# Mutating an antibody Fv against toxin RelG

The starting design is an antibody Fv that sits across a helical face and neighbouring loops of toxin RelG from Mycobacterium tuberculosis.

Target: MPYTVRFTTTARRDLHKLPPRILAAVVEFAFGDLSREPLRVGKPLRRELAGTFSARRGTYRLLYRIDDEHTTVVILRVDHRADIYRR

Starting design: VH: EVQLVQSGAEVKKPGSSVKVSCKASGGNFRRFSFSWVRQAPGQGLEWMGVIIPIYDYTNYAQKFQGRVTITADESTSTAYMELSSLRSEDTAVYYCARLGGGIDGFAYWGQGTLVTVSS VL: NFMLTQPHSVSESPGKTVTISCTRSSGSIRRSPVQWYQQRPGSAPTTVIYEDSKRPSGVPDRFSGSIDSSSNSASLTISGLKTEDEADYYCQSYDLDTDVDVFGGGTKLTVL

Modelled complex:
């Protein structure tokens, strides 16, 4: 059962700053693999970000939380970096 | 699963136009990007342009700017590439392709459409 | 735009290993992920490597990809060569400055 995907106001601002091809990739990921398997495609974060997850694909990363009660993934931030560090 | 099915082969005269279709299935058409890539006989892959329907965005390789138009029809889940002012060097197989699941590059390709330009 | 340069052809015997290079002309190879496509005659390309080194489901693990920052290049390595590996191979990367996709010129692999 796929999760509903939502973007916060901040995450939507992040989307508007992306190169168009990266935006297309983020949309396909968010409503595809992330929606279907949010625990598998990302990793839980620790410390001050505990309770959230990070999923990295190529040059972008999504920060999100999972609301199991409502079967919803809430995307909090979308970061894009052209500079890939340690592959 | 995701499939991209293209229109059939065409024979065209110099100076005319061709419009190739690419029907997509398996998923939400608006959220896909569709790129067009061509390959002349014995040559390599050449990127022509892209459409991202949900954002009304198109971009074309400079070589084709002014001659190519890429469009999408959401009601039929079909992307189109139209190339005008055809020349013999436009003889090629034209592929549609889309990204898969994030940034896999072109994870899905149509079967290709041969366009032959001859007098 | 940058260019991606590949050797025109490579050949090697069955069971051996071949490496196909893909050199980026300007800007760092690390700025964008590199994909590799295999194309057999008369067929559409298929992905064998994405995001530098990842394999799609169904692609044998004898296909591997790597990045070398010092030579500003990507490489596709095929070990245990089989006759069915005979194909054209293309690298591809995205140009973030101009929002276009760039393909390498292609490499014909012959398995002798």
């Amino acid at each position: 059962m796929p999760y509903t995907v939502r973007f916060t106001t901040t995450a939507r601002r992040d989307l508007h700053k992306l190169p168009p091809r990266i935006l297309a990739a983020v949309v396909e990921f968010a409503f595809g693999d992330l929606s279907r398997e949010p625990l598998r495609v990302g990793k839980p974060l620790r410390r001050e970000l505990a309770g959230t997850f990070s999923a990295r694909r190529g040059t972008y990363r999504l920060l999100y939380r999972i609301d199991d009660e409502h079967t919803t993934v809430v995307i909090l931030r979308v970061d894009h970096r052209a500079d890939i560090y340690r592959r | 699963e995701v499939q991209l099915v293209q229109s059939g082969a065409e024979v065209k005269k110099p100076g005319s136009s061709v419009k190739v279709s690419c029907k997509a299935s398996g998923g939400n058409f608006r959220r896909f990007s569709f790129s067009w890539v061509r390959q002349a006989p014995g040559q390599g892959l050449e990127w022509m342009g892209v459409i991202i329907p949900i954002y009304d965005y198109t971009n074309y390789a400079q070589k084709f700017q002014g001659r190519v138009t890429i469009t999408a029809d959401e009601s039929t889940s079909t992307a189109y590439m139209e190339l005008s002012s055809l020349r013999s060097e436009d003889t090629a197989v034209y592929y549609c392709a889309r990204l898969g699941g994030g940034i896999d590059g072109f994870a899905y390709w149509g079967q290709g459409t041969l366009v032959t330009v001859s007098s | 735009n940058f260019m991606l340069t590949q050797p025109h052809s490579v050949s090697e015997s069955p069971g051996k290993t071949v490496t196909i290079s893909c050199t980026r002309s300007s800007g760092s190879i690390r700025r964008s992920p590199v994909q590799w496509y295999q194309q057999r005659p008369g067929s559409a390309p298929t992905t064998v490597i994405y995001e530098d080194s990842k394999r799609p489901s169904g692609v044998p693990d004898r296909f591997s990809g790597s990045i070398d920052s010092s030579s500003n290049s990507a490489s596709l390595t095929i070990s245990g060569l089989k006759t069915e590996d005979e194909a054209d191979y293309y690298c591809q990367s995205y140009d973030l400055d101009t929002d276009v996709d760039v393909f390498g010129g292609g490499t014909k692999l012959t398995v002798l």

Numbering runs sequentially along each chain. The heavy-chain loops cover the target from P20 to F31, with heavy-chain R98 forming a salt bridge to target E28. Light-chain D101 pairs with target R21, while other light-chain residues reach target G58, T59 and the C-terminal tail.

Every structure and effect on binding here comes from computation, not experiment. Each variant is built on, and compared with, the best design so far, called the template.

## Heavy-chain S33T and light-chain R30G

Does the binder attach better after these mutations? No, it is predicted to attach about as before, so the template stays.

Heavy-chain T33 keeps serine's backbone hydrogen bond to target E28 and adds packing against target A24 and E28. Light-chain R30 only grazes target I84, Y85 and R86, whereas glycine's backbone bonds to R86. Lost contacts with target P20 and R21 may offset these gains.

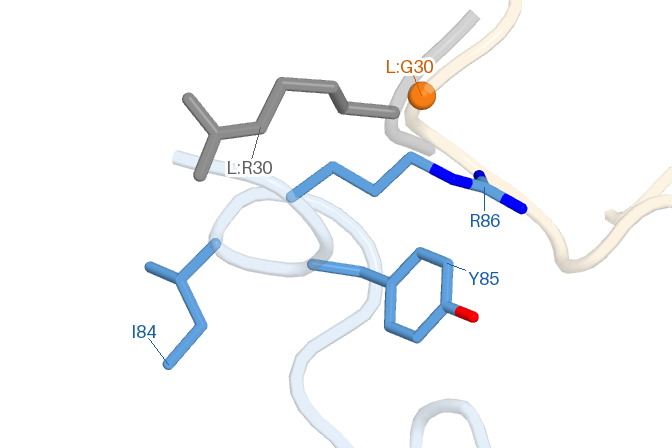
Light-chain R30G beside target I84, Y85 and R86, with the old side chain gray, the new residue orange and the target blue. Only one of the repeated predictions is pictured each time, with dashes for its possible hydrogen bonds; the description keeps to bonds found in a majority of the models.

## Heavy-chain L99K and G102M

Is this variant a stronger binder than the template? No, it is predicted to be weaker and is dropped.

In CDR-H3, L99 rests against target R21, A24 and A25, and G102 skims target A25, E28, F29 and Y60. The variant cannot be placed reliably. Buried charge or crowding could be responsible, but neither mutation is tested alone.

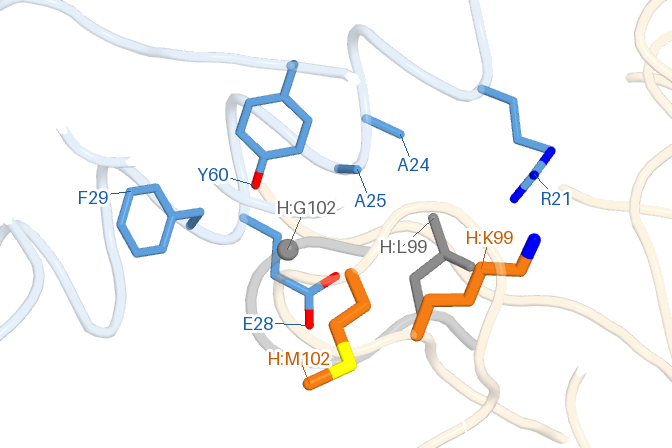
Heavy-chain L99K and G102M with target R21, A24, A25, E28, F29 and Y60.

## Heavy-chain R31Y and F32Y

What do these CDR-H1 tyrosines do to binding? They impair predicted binding and are not kept.

Heavy-chain R31 lies against target V27 and F31, and heavy-chain F32 against target E28. The tyrosines may fit poorly here, but the variant's pose is too uncertain to show why.

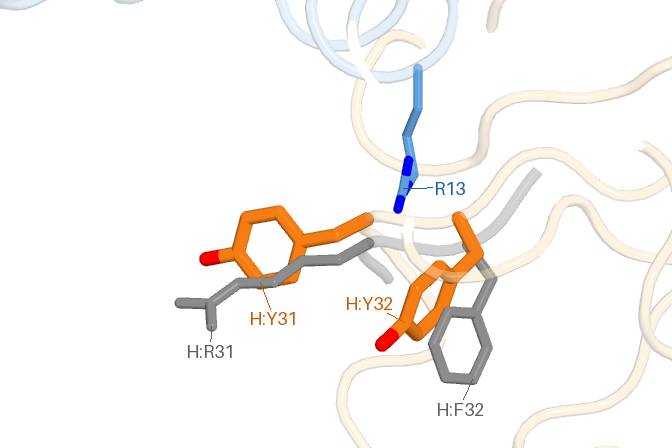
Heavy-chain R31Y and F32Y with target R13, the old binder overlaid on the new pose.

## Heavy-chain R31I

Does isoleucine here help the binder attach? No, modelled attachment is about the same, and the template stands.

Isoleucine keeps arginine's contact with target V27 but not with target F31, while the light chain gains hydrogen bonds to target R86. The positive charge at this position appears dispensable.

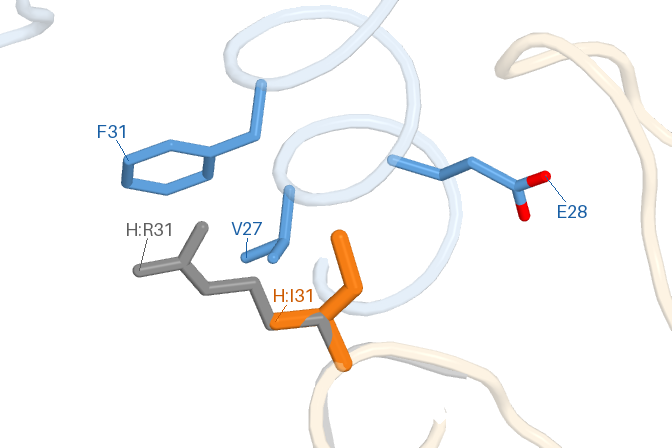
Heavy-chain R31I with target V27, E28 and F31.

## Heavy-chain R31H

Is the histidine variant stronger than the template? Yes, it is predicted to be stronger and becomes the template.

Like arginine, histidine touches target V27 and F31, and heavy-chain Y55 loses its contact with V27, so the contacts do not explain the gain. A compact, mostly neutral ring may suit this hydrophobic patch better than a flexible, charged chain.

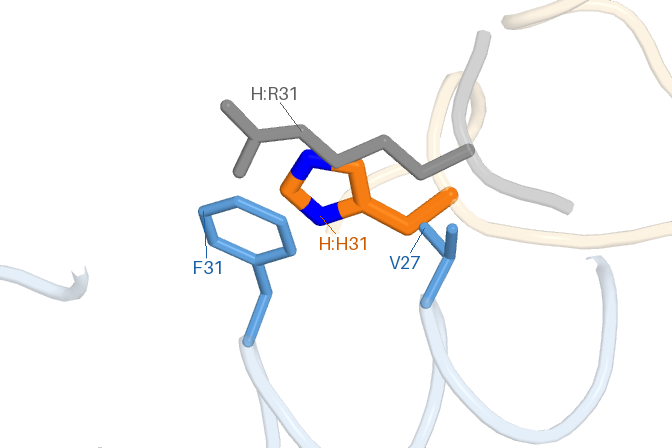
Heavy-chain R31H with target V27 and F31.

## Heavy-chain F106G and light-chain D101Y

How does this pair affect binding? It greatly impairs predicted binding and is discarded.

Tyrosine cannot reproduce the salt bridge from light-chain D101 to target R21. Heavy-chain F106 only brushes R21, but its ring may support CDR-H3. No dependable pose emerges, and either loss could matter.

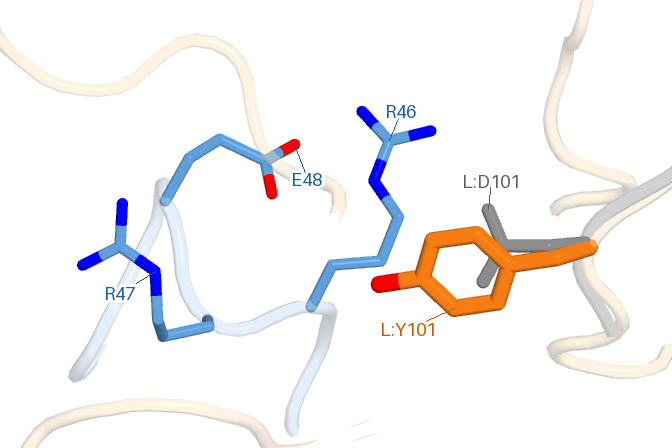
Light-chain D101Y with target R46, R47 and E48, the old binder overlaid on the new pose.

## Heavy-chain G105E and light-chain E51V

Does the binder attach better with these mutations? No, it is expected to attach less well, and neither is kept.

Light-chain E51 hydrogen-bonds to the backbone of target G58, which valine's side chain cannot do. Heavy-chain E105, like glycine, hardly reaches target R21 and forms no salt bridge. The lost bond or the unpaired charge may account for the decline.

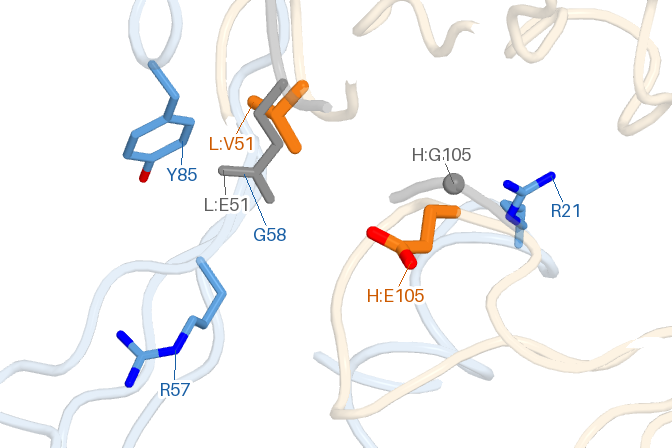
Light-chain E51V and heavy-chain G105E with target R21, R57, G58 and Y85.

## Light-chain D52M

Is this CDR-L2 variant a stronger binder? No, it is computed to be equivalent, so aspartate stays.

In this template, light-chain D52 makes no consistent target contact. Methionine leans on target Y85 and light-chain R30 gains a salt bridge to target D83, but heavy-chain I54 leaves target V27. Added contacts need not bring a net gain.

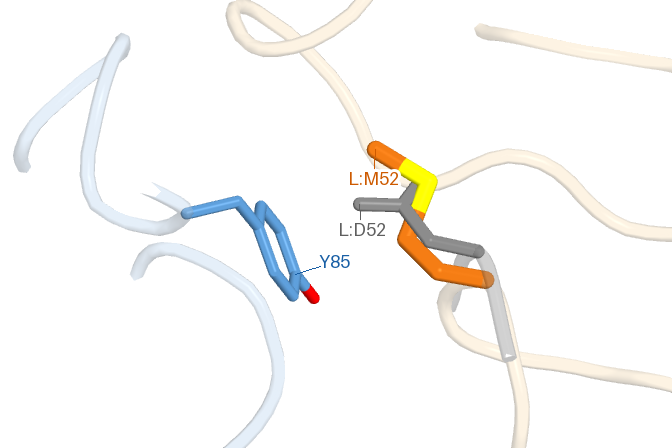
Light-chain D52M with target Y85.

## Heavy-chain S33T and light-chain D101E

What do these conservative mutations do to binding? They enhance predicted binding, and both enter the template.

Heavy-chain S33 only skirts target A24 here, whereas threonine settles against it and makes a backbone hydrogen bond to target E28. The longer light-chain E101 keeps the salt bridge to target R21 and also lies against that residue. Either could contribute, although S33T brings no gain in its earlier pairing with light-chain R30G.

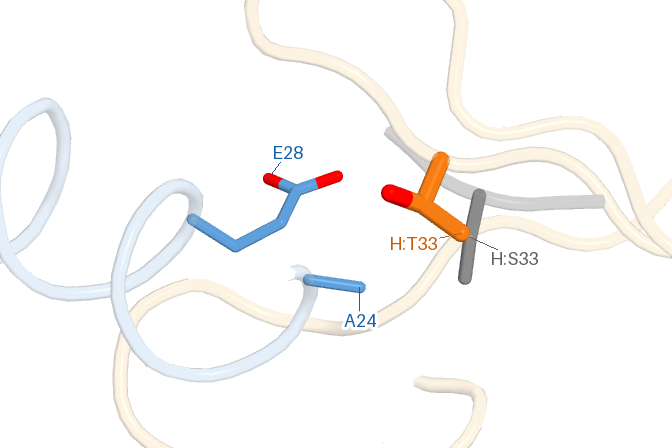
Heavy-chain S33T with target A24 and E28.

## Heavy-chain H31N

Does asparagine here improve attachment? No, the binder is predicted to attach far less well, so histidine remains.

Asparagine still meets target V27 and F31, but the pose moves. Heavy-chain D104 loses its salt bridge to target R21, and heavy-chain R98 its packing with target E28. The small polar amide may seat the binder less well on this nonpolar patch.

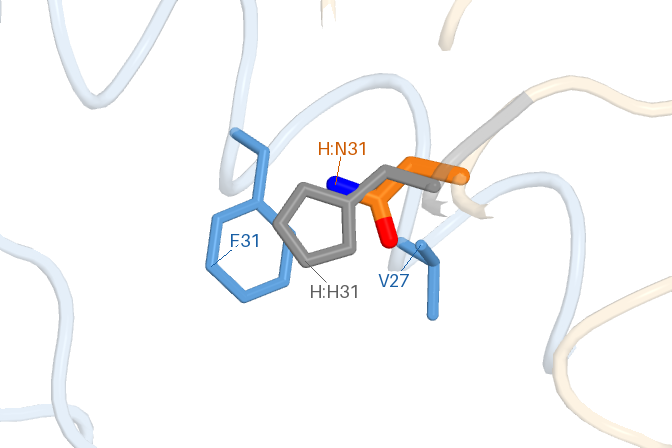
Heavy-chain H31N with target V27 and F31.

## Heavy-chain Y57I

Is this CDR-H2 variant stronger than the template? Yes, its modelled binding is stronger, and it is carried forward.

Tyrosine contacts target P20, while isoleucine merely grazes target L23. Other heavy-chain contacts with P20 also disappear, but heavy-chain T33 gains packing with target V27 and E28 and a further hydrogen bond to E28. Removing the bulky ring plausibly lets CDR-H1 settle onto the helix.

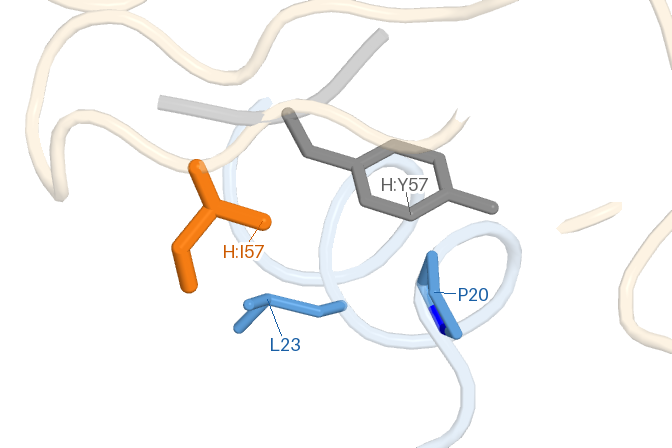
Heavy-chain Y57I with target P20 and L23.

## Heavy-chain N59I and light-chain Q35E

What effect does this pair have? It sharply impairs predicted binding, leaving the template unchanged.

Heavy-chain I59 touches target P20 as asparagine does, and light-chain E35 turns a marginal contact with target R21 into a salt bridge. However, packing with target L15, V27 and H80 is reduced, and light-chain K54 comes close to the likewise positive target R56. These costs may outweigh the bridge.

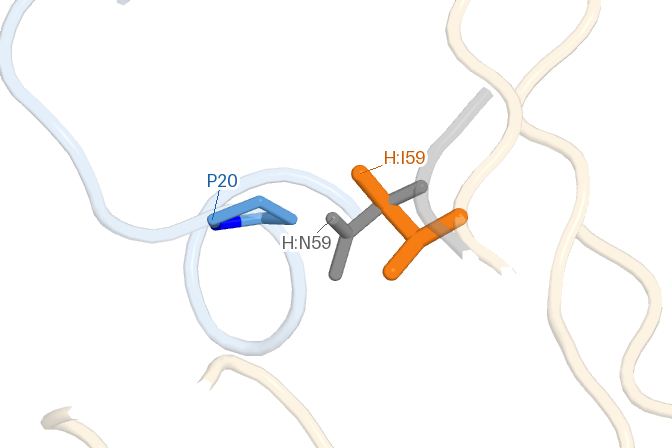
Heavy-chain N59I with target P20.

## Heavy-chain T33S and light-chain E101D

Does the binder attach better with these starting residues restored? No, its computed attachment is far poorer, so the template holds.

Serine retains only the backbone bond to target E28, giving up threonine's other hydrogen bond and its packing with target A24, V27 and E28. Aspartate keeps the bridge to target R21 without the packing. This supports the value of the pair without separating its members.

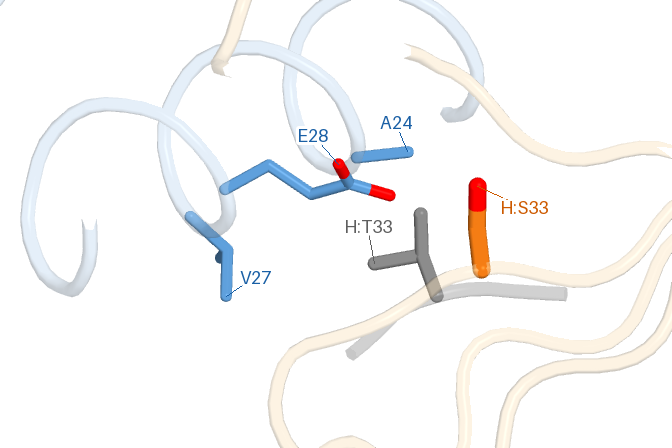
Heavy-chain T33S with target A24, V27 and E28.

## Heavy-chain G105A and light-chain R30G

Is this variant stronger than the template? Yes, it is predicted to be slightly stronger, and both mutations are kept.

Heavy-chain A105 stays at the fringe of target R21. Light-chain G30 trades arginine's contact with target Y85 for a backbone hydrogen bond to target R86, and the backbones of heavy-chain G101 and target D33 now bond. These bonds may help, but neither mutation can be credited alone.

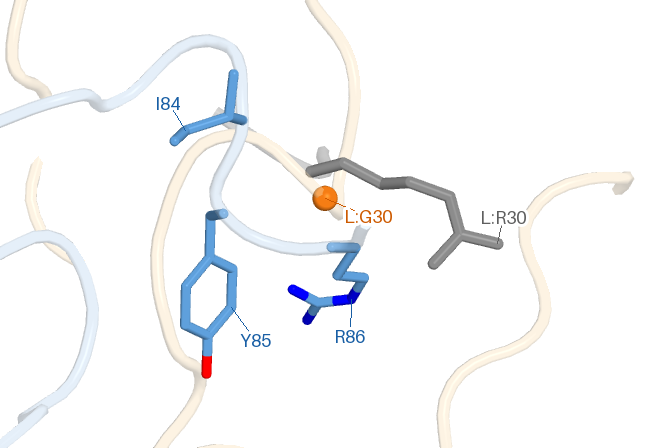
Light-chain R30G with target I84, Y85 and R86.

## The resulting design and what RelG wants

The best design carries heavy-chain R31H, S33T, Y57I and G105A with light-chain R30G and D101E. It is predicted to bind far better than the start, with a confidently modelled interface.

Final design: VH: EVQLVQSGAEVKKPGSSVKVSCKASGGNFRHFTFSWVRQAPGQGLEWMGVIIPIYDITNYAQKFQGRVTITADESTSTAYMELSSLRSEDTAVYYCARLGGGIDAFAYWGQGTLVTVSS VL: NFMLTQPHSVSESPGKTVTISCTRSSGSIGRSPVQWYQQRPGSAPTTVIYEDSKRPSGVPDRFSGSIDSSSNSASLTISGLKTEDEADYYCQSYDLDTDVEVFGGGTKLTVL

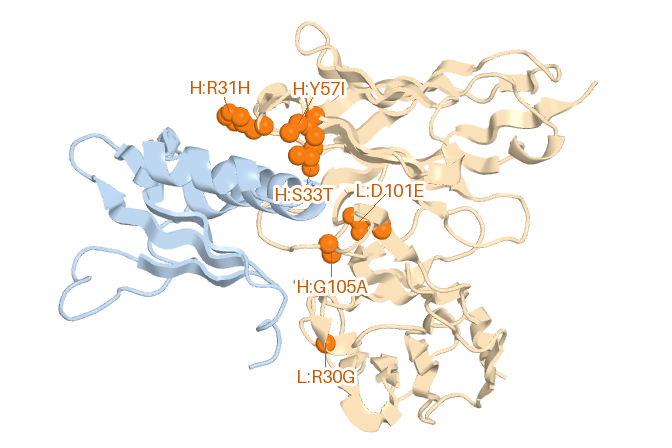
The final complex, with the target pale blue, the binder pale orange and the side chains changed from the start as orange spheres.

The predictions favor complementary charges on the target helix: heavy-chain R98 for target E28, and light-chain E101 and heavy-chain D104 for target R21. Around these they favor close packing, with heavy-chain H31 on target F31, heavy-chain T33 against target A24, V27 and E28, and hydrophobic heavy-chain I52, I54, Y55 and L99 along the helix. Heavy-chain position 57 does better with isoleucine than tyrosine. At the target's loops, the favored design offers hydrogen bonds from light-chain E51, D52 and G30 to target G58, Y85 and R86, respectively.

The predictions disfavor asparagine at heavy-chain position 31. Less certainly, because the evidence comes from paired mutations, they argue against tyrosines at heavy-chain 31 and 32, added charge or large side chains in CDR-H3, and removing heavy-chain F106 or the acids at light-chain 51 and 101. They also caution against buying an extra salt bridge at the cost of existing packing.